# Shaping a minibinder against a Flavobacterium DUF4265 protein

Our target is a DUF4265 domain-containing protein from Flavobacterium, possibly just one domain of it. The site we are looking at is a patch of beta strands, along with nearby loops and a little of one helix.

Here is the target: MIATDDIFYAEYDETEERFMHRKTIQNSGNSIVQVAILEKGFDKEIIREKLKAINCLSEGLNETFFAVEIAKDVDYSLVRSLLNEYESQDIIEFAEPCLSEKHRADLLKN

And here is the 92-residue minibinder we start from: QKNKILKIKGIRSFFLLRKKNKLVIKKTSSKLTIDDLYDVIEELRLIQGDKIDLDKVGDEFSEAFAFIGRGFFRRILRRLYRKAKRRIKRRQ

The predicted pose of the binder on its target:
Amino acid sequence: MIATDDIFYAEYDETEERFMHRKTIQNSGNSIVQVAILEKGFDKEIIREKLKAINCLSEGLNETFFAVEIAKDVDYSLVRSLLNEYESQDIIEFAEPCLSEKHRADLLKN
Amino acid sequence: QKNKILKIKGIRSFFLLRKKNKLVIKKTSSKLTIDDLYDVIEELRLIQGDKIDLDKVGDEFSEAFAFIGRGFFRRILRRLYRKAKRRIKRRQ
Repeated sequence: MIATDDIFYAEYDETEERFMHRKTIQNSGNSIVQVAILEKGFDKEIIREKLKAINCLSEGLNETFFAVEIAKDVDYSLVRSLLNEYESQDIIEFAEPCLSEKHRADLLKN
Repeated sequence: QKNKILKIKGIRSFFLLRKKNKLVIKKTSSKLTIDDLYDVIEELRLIQGDKIDLDKVGDEFSEAFAFIGRGFFRRILRRLYRKAKRRIKRRQ
């Protein structure tokens, strides 16, 4: 998964047997997170609304998954804290397939 | 042909290859729901118990659903397996 406006490099991955994103050549500072809802009956809109409150838009991939675009000016520590809370309750799993340098630095500040 | 076909609601085709003791997923639907994942986990528990290779199952799911990476699928399946075990213990 690549972030919006990234310039990227892809290679054929022999394990996945397809072209995979390998490196962002020009980093926009934006990031992508994927979220899977694991609890039956949980309304994913609850989490999407909380993300929108911290300025993160999201897009449904299907009934179980949605992707979150995290703009470069968003403090990623706030996003990670929210997602960690739901993960600790076994409500979600999440992945960070494309996390920018800026958002990685946000996690190191505390 | 000694393969056993497992049909799980929402995911149209799973196969258990008895000769190789492997699960082969043939996707007939592009949608994946949480109920589908629970159904897969429950069926695998009934067949293999605690000897199931969740990493290999995650790899098969990742191949069938190309937008989801292997590592993410492995974590999803492991958490669902853990949740299913806790539900059984709570009812006892």

Every structure and outcome you will meet is a computed prediction, and none comes from an assay. Each mutant is built on the best design so far, which I call the current lead, and is compared with it. The changes are always in the binder.

## Helix 3 and the target's strands

We begin with R75E. In helix 3 of the binder, R75 forms a salt bridge with the target's E93 and a hydrogen bond to the backbone of its F94. Under R75E, the interface is predicted to become weaker. The mutant cannot be placed reliably on the target, so we have no new contacts to read. Most likely, glutamate turns an attraction to E93 into a repulsion, and it cannot donate that hydrogen bond either.

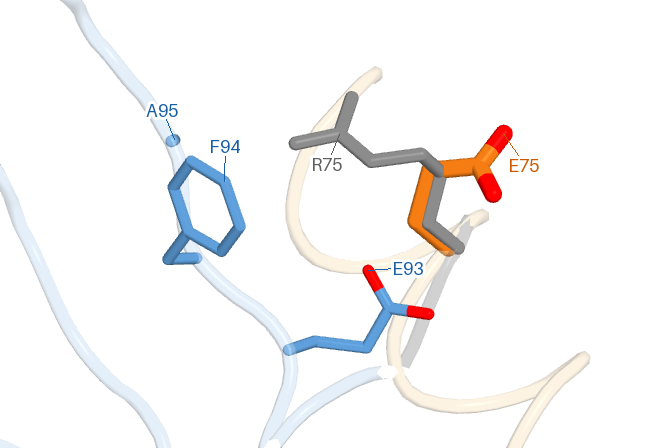
R75E laid onto the earlier pose, with the old side chain in gray, the new one in orange, and target residues E93, F94 and A95 in blue. Here and below, any dashes link polar atoms that lie close in one sampled model; the discussion ignores those that don't recur across predictions.

Now take F72Y, which adds a hydroxyl to a ring lying against the target's Q34, A36, E93, F94 and A95. F72Y makes predicted binding essentially no different, so we keep phenylalanine. The binder shifts, and tyrosine retains most of the packing while hydrogen bonding to the target backbone at Q34, A36 and E93. Perhaps those bonds only repay the cost of taking the hydroxyl out of water.

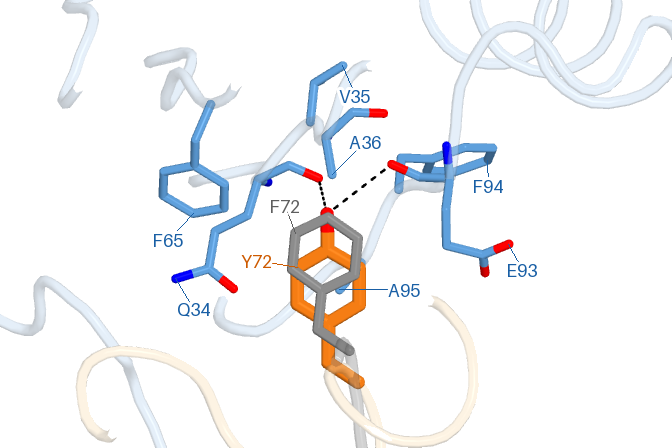
F72Y among target residues including Q34, A36, E93 and F94.

One turn along, I76K replaces an isoleucine that rests on the target's A36, L38 and E93. This mutant is modelled as a worse binder than the current lead. No trustworthy pose emerges. You might expect lysine to pair with E93, but A36 and L38 are nonpolar and probably make poor company for a charge.

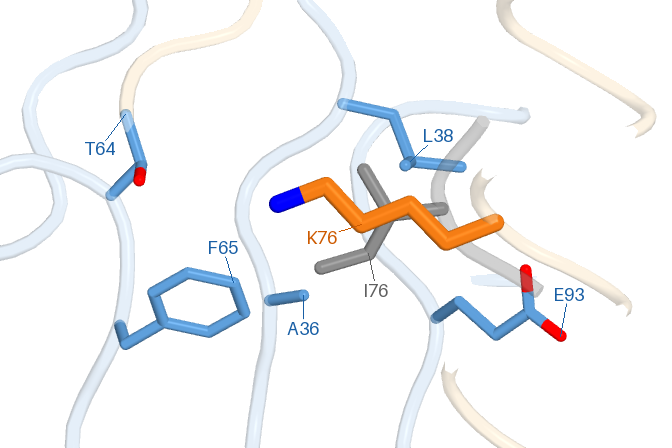
I76K beside the target's A36, L38 and E93.

What about I76N, a neutral amide facing those same three residues? Under I76N, the computed interface becomes weaker, and again the binder's placement is uncertain. Taken together, the two mutants suggest that this spot needs a hydrophobic side chain.

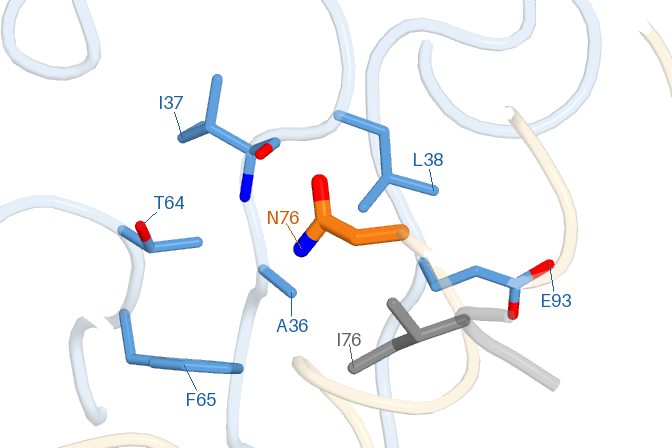
I76N laid onto the earlier pose, near the target's A36, L38 and E93.

Next comes R70L/F72L/L80F. R70 has no lasting contact with the target, F72 sits on the strand patch we just saw, and L80 touches the target's L38. The combination leaves predicted binding about the same, and we do not carry it forward. In a shifted pose, L72 covers the ring's old partners and the target's F65, while L70 and F80 hold on to nothing. So leucine seems able to stand in at 72, although gains and losses could be cancelling.

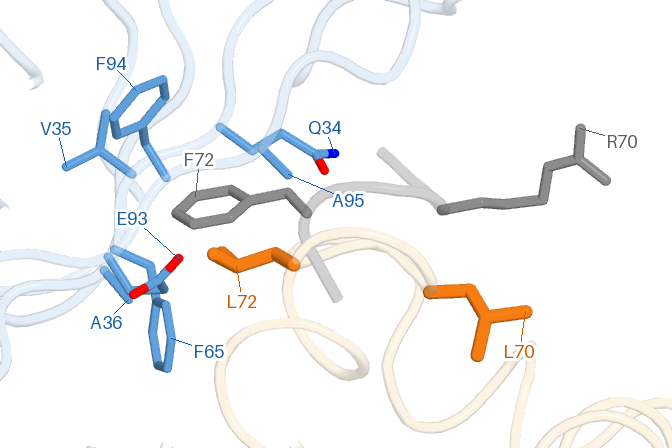
F72L and R70L, with the old binder laid onto the new pose, near the target's Q34, F65 and F94.

## Helix 1 and the loop before helix 3

In helix 1, D35S replaces an aspartate that only grazes the target's K40. This mutant is predicted to be a far better binder than the current lead, and it takes over that role. Yet serine merely brushes the target's K40 and T64. The binder shifts, bringing its T33 against T64, while its R79 and K83 lose packing with the target's D90. These contacts hardly explain so large a gain. One possibility is that aspartate was paying to shed water without forming a good salt bridge in return.

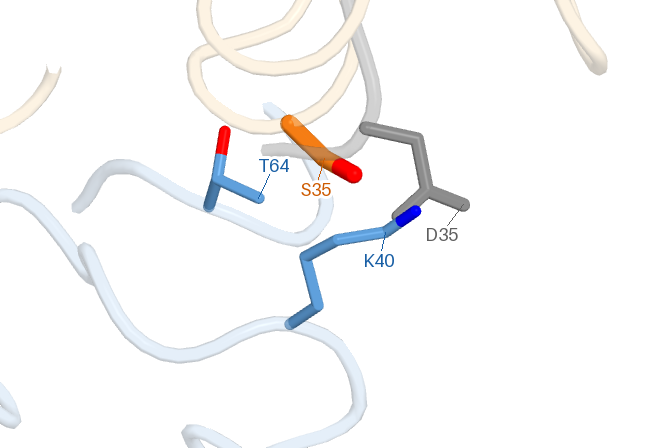
D35S with the target's K40 and T64.

With S35 in place, we try Y38Q/F72N. Y38 leans on the target's K40, and F72 now touches its Q34, F65, E93, F94 and A95. Under this pair, the interface is expected to become far weaker. We get no dependable pose. Trading two rings for polar amides probably removes much of the packing, but we cannot divide the blame between them.

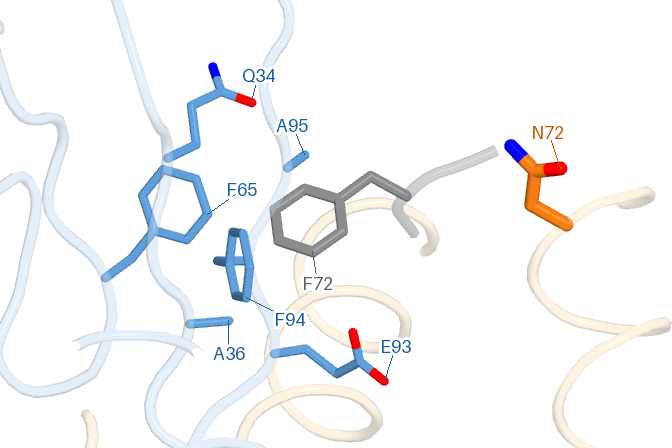
F72N laid onto the earlier pose, facing the target's Q34, F65, E93 and F94.

Y38F removes just the hydroxyl from the ring beside the target's K40. It makes modelled binding much the same, so the current lead stays. The pose moves, but F38 still lies against K40, which suggests that the hydroxyl is dispensable.

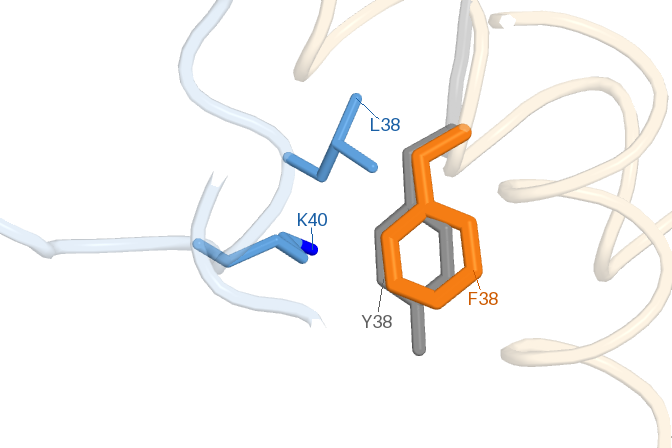
Y38F next to the target's L38 and K40.

A66V takes us to the loop before helix 3, and to an alanine with no persistent target contact. The mutant is predicted to be a far worse binder than the current lead. Valine finds no partner either, and although the pose shifts, the contacts offer no explanation. A side chain branched so close to the backbone may restrict the shape of this loop, whose next two residues do touch the target.

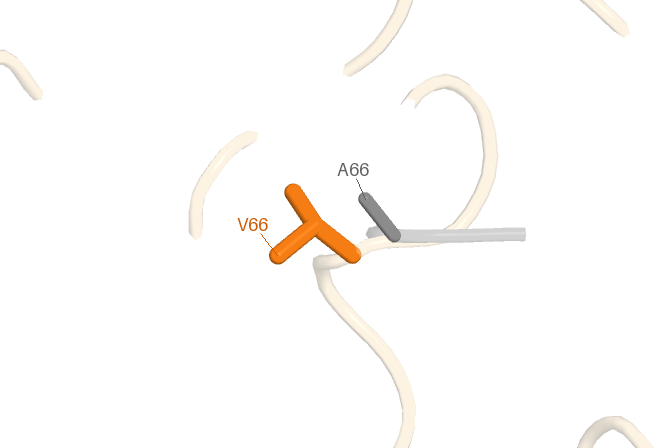
A66V, with no target residue close enough to draw.

Now consider Y38F/A66S/I68M. Y38 touches the target's K40, A66 has no regular partner, and I68 touches the target's F65. Under these changes, the predicted interface becomes stronger, and we carry all three forward. The binder repositions, but F38 and M68 keep the same partners, and S66 gains none. Since Y38F was neutral alone, the loop changes are the likelier source. Flexible methionine may fit F65 better, and small, unbranched serine may suit the loop in a way valine does not, but neither is tested by itself.

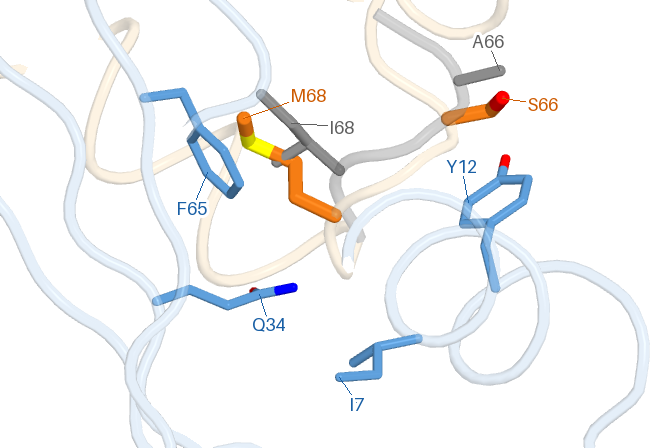
I68M and A66S with the target's I7, Y12, Q34 and F65.

Back in helix 1, E43A removes a glutamate that has no stable contact with the target. E43A makes computed binding weaker. Alanine stays out of the interface too, while the shifted binder gains contacts from its N3 and K4 to the target's Y9 and A10. Those do not explain a loss, so perhaps E43 helps the binder's own fold or charge balance. Notice that extra contacts need not mean a better design.

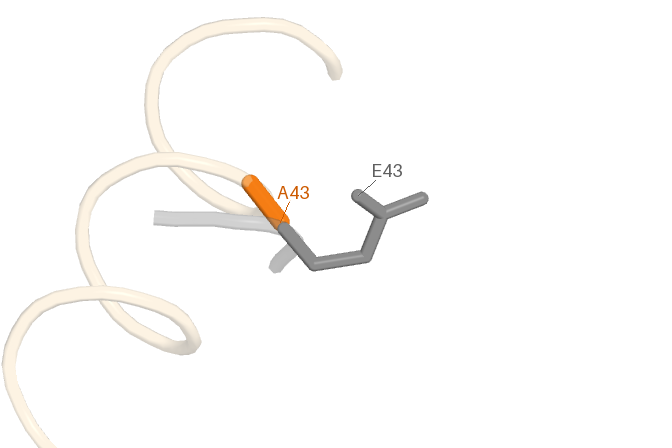
E43A, with no target residue near enough to show.

In F67Y/A84V, the loop's F67 starts out against the target's F8, L61 and F65, while A84, in helix 3, has no consistent partner. This mutant is modelled as a better binder than the current lead, and both changes stay. Y67 preserves that hydrophobic packing, and its backbone now hydrogen bonds to the target's Q34. In the adjusted pose, the binder's S35 also hydrogen bonds to the target's K40. Those bonds may account for the gain, though V84, still without a partner, could contribute indirectly.

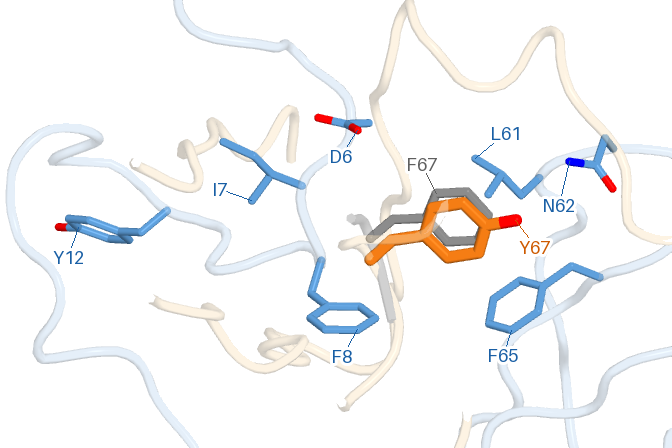
F67Y among target residues including F8, L61 and F65.

## Helix 3 and the outlying loops

Our next mutant is N3H/F72V/K83N. N3 has no settled contact, and F72 covers the target's Q34, E93, F94 and A95. K83 lies against the target's L38 and D90, forms salt bridges with E39 and D90, and hydrogen bonds to the D90 backbone. Under these changes, the interface is predicted to become far weaker, with no reliable pose to inspect. Valine may be too short to fill the ring's place, and asparagine cannot make lysine's salt bridges. Either could matter, and we cannot exclude N3H.

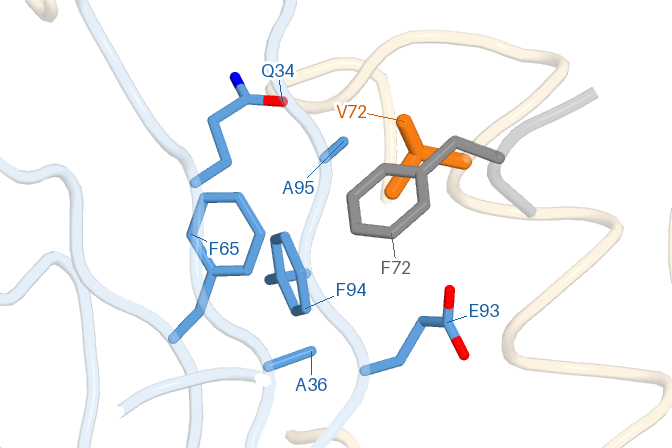
F72V facing the target's Q34, E93, F94 and A95.

R12E/F15L/Y81I alters two loop residues and one in helix 3, none in sustained contact with the target. The trio makes predicted binding weaker. The new side chains do not engage the target either, but the pose shifts: the binder's Y67 leaves the target's F8, and its R79 loses a hydrogen bond to the backbone of the target's E87. The effect is plausibly indirect, passed along through the binder's fold.

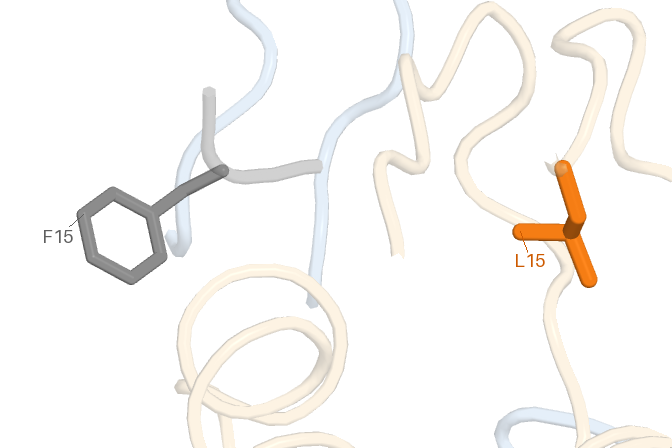
F15L, with the old binder laid onto the new pose and no target residue close enough to draw.

N3Y/N21R replaces two loop asparagines, both without a regular partner on the target. The mutant is computed to be about as good a binder as the current lead, which we keep. Neither new residue picks up a lasting contact. The binder's Y67 again slips off the target's F8, so that loss alone probably does not explain the previous result.

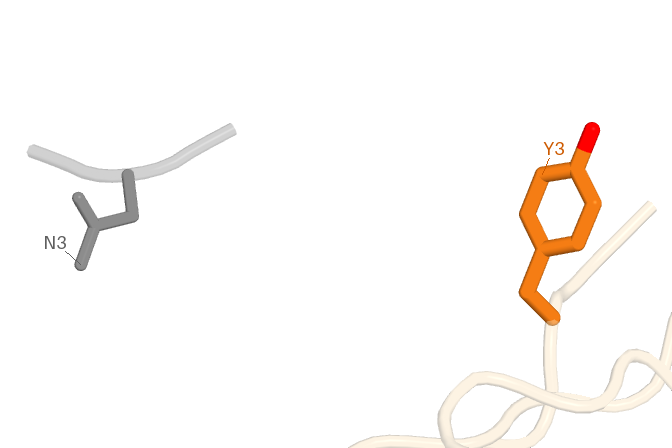
N3Y, with the old binder laid onto the new pose and no target residue within drawing range.

Then we have R18V/V24T/F72N. The loop residues R18 and V24 make no firm target contact, while F72 rests on the target's Q34, E93, F94 and A95. Under this set, the modelled interface becomes far weaker, and the binder has no convincing placement. F72N is never tested alone, but it appears in two large losses with different companions, which points to the missing hydrophobic bulk at 72.

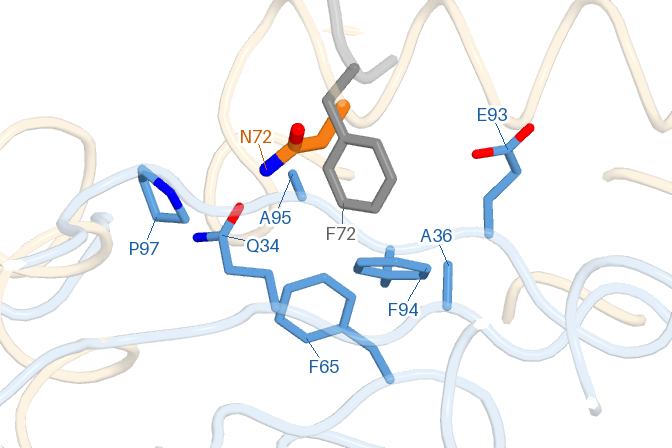
F72N laid onto the earlier pose, with target residues including Q34, F94, A95 and P97.

## The interface as a whole

The best design overall carries D35S/Y38F/A66S/F67Y/I68M/A84V. It is predicted to bind far better than the starting design, and its interface is modelled with confidence.

Here is its sequence: QKNKILKIKGIRSFFLLRKKNKLVIKKTSSKLTISDLFDVIEELRLIQGDKIDLDKVGDEFSEAFSYMGRGFFRRILRRLYRKVKRRIKRRQ

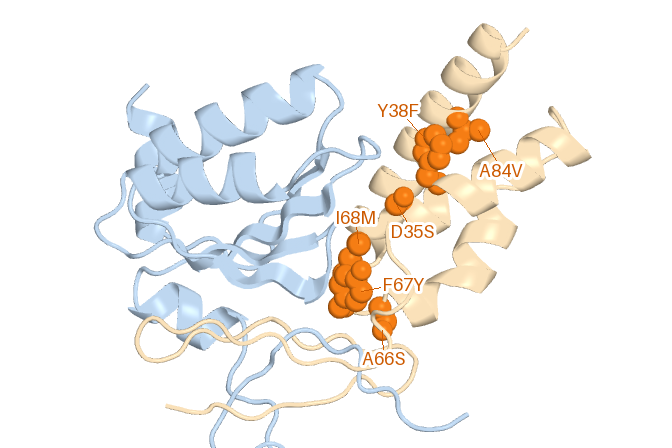
The whole final complex, with the target in pale blue, the binder in pale orange, and side chains that differ from the start as orange spheres.

So what does this target want? On the binder's helix 3, the predictions favor a hydrophobic center. Position 72 takes a large side chain over the target's Q34, E93, F94 and A95: phenylalanine or tyrosine, and apparently leucine too. Beside it, I76 covers the target's A36 and L38, with L80 also reaching L38. Around that center, the binder's positively charged R75, R79, K83 and R86 meet the target's acidic E39, E87, D90 and E93, though only R75 is tested alone.

In helix 1, the predictions favor serine over aspartate at 35 and accept either phenylalanine or tyrosine at 38. Both positions sit beside the target's K40, which also forms a salt bridge with the binder's D39. In the loop, the favored combination is a small residue at 66, tyrosine at 67 against the target's F8, L61 and F65, and methionine at 68 against F65.

They argue against a negative charge at 75, a polar or charged side chain at 76, valine at 66, and probably a short side chain at 72. And be careful with binder residues such as E43, where a change can weaken predicted binding even without a steady contact to lose.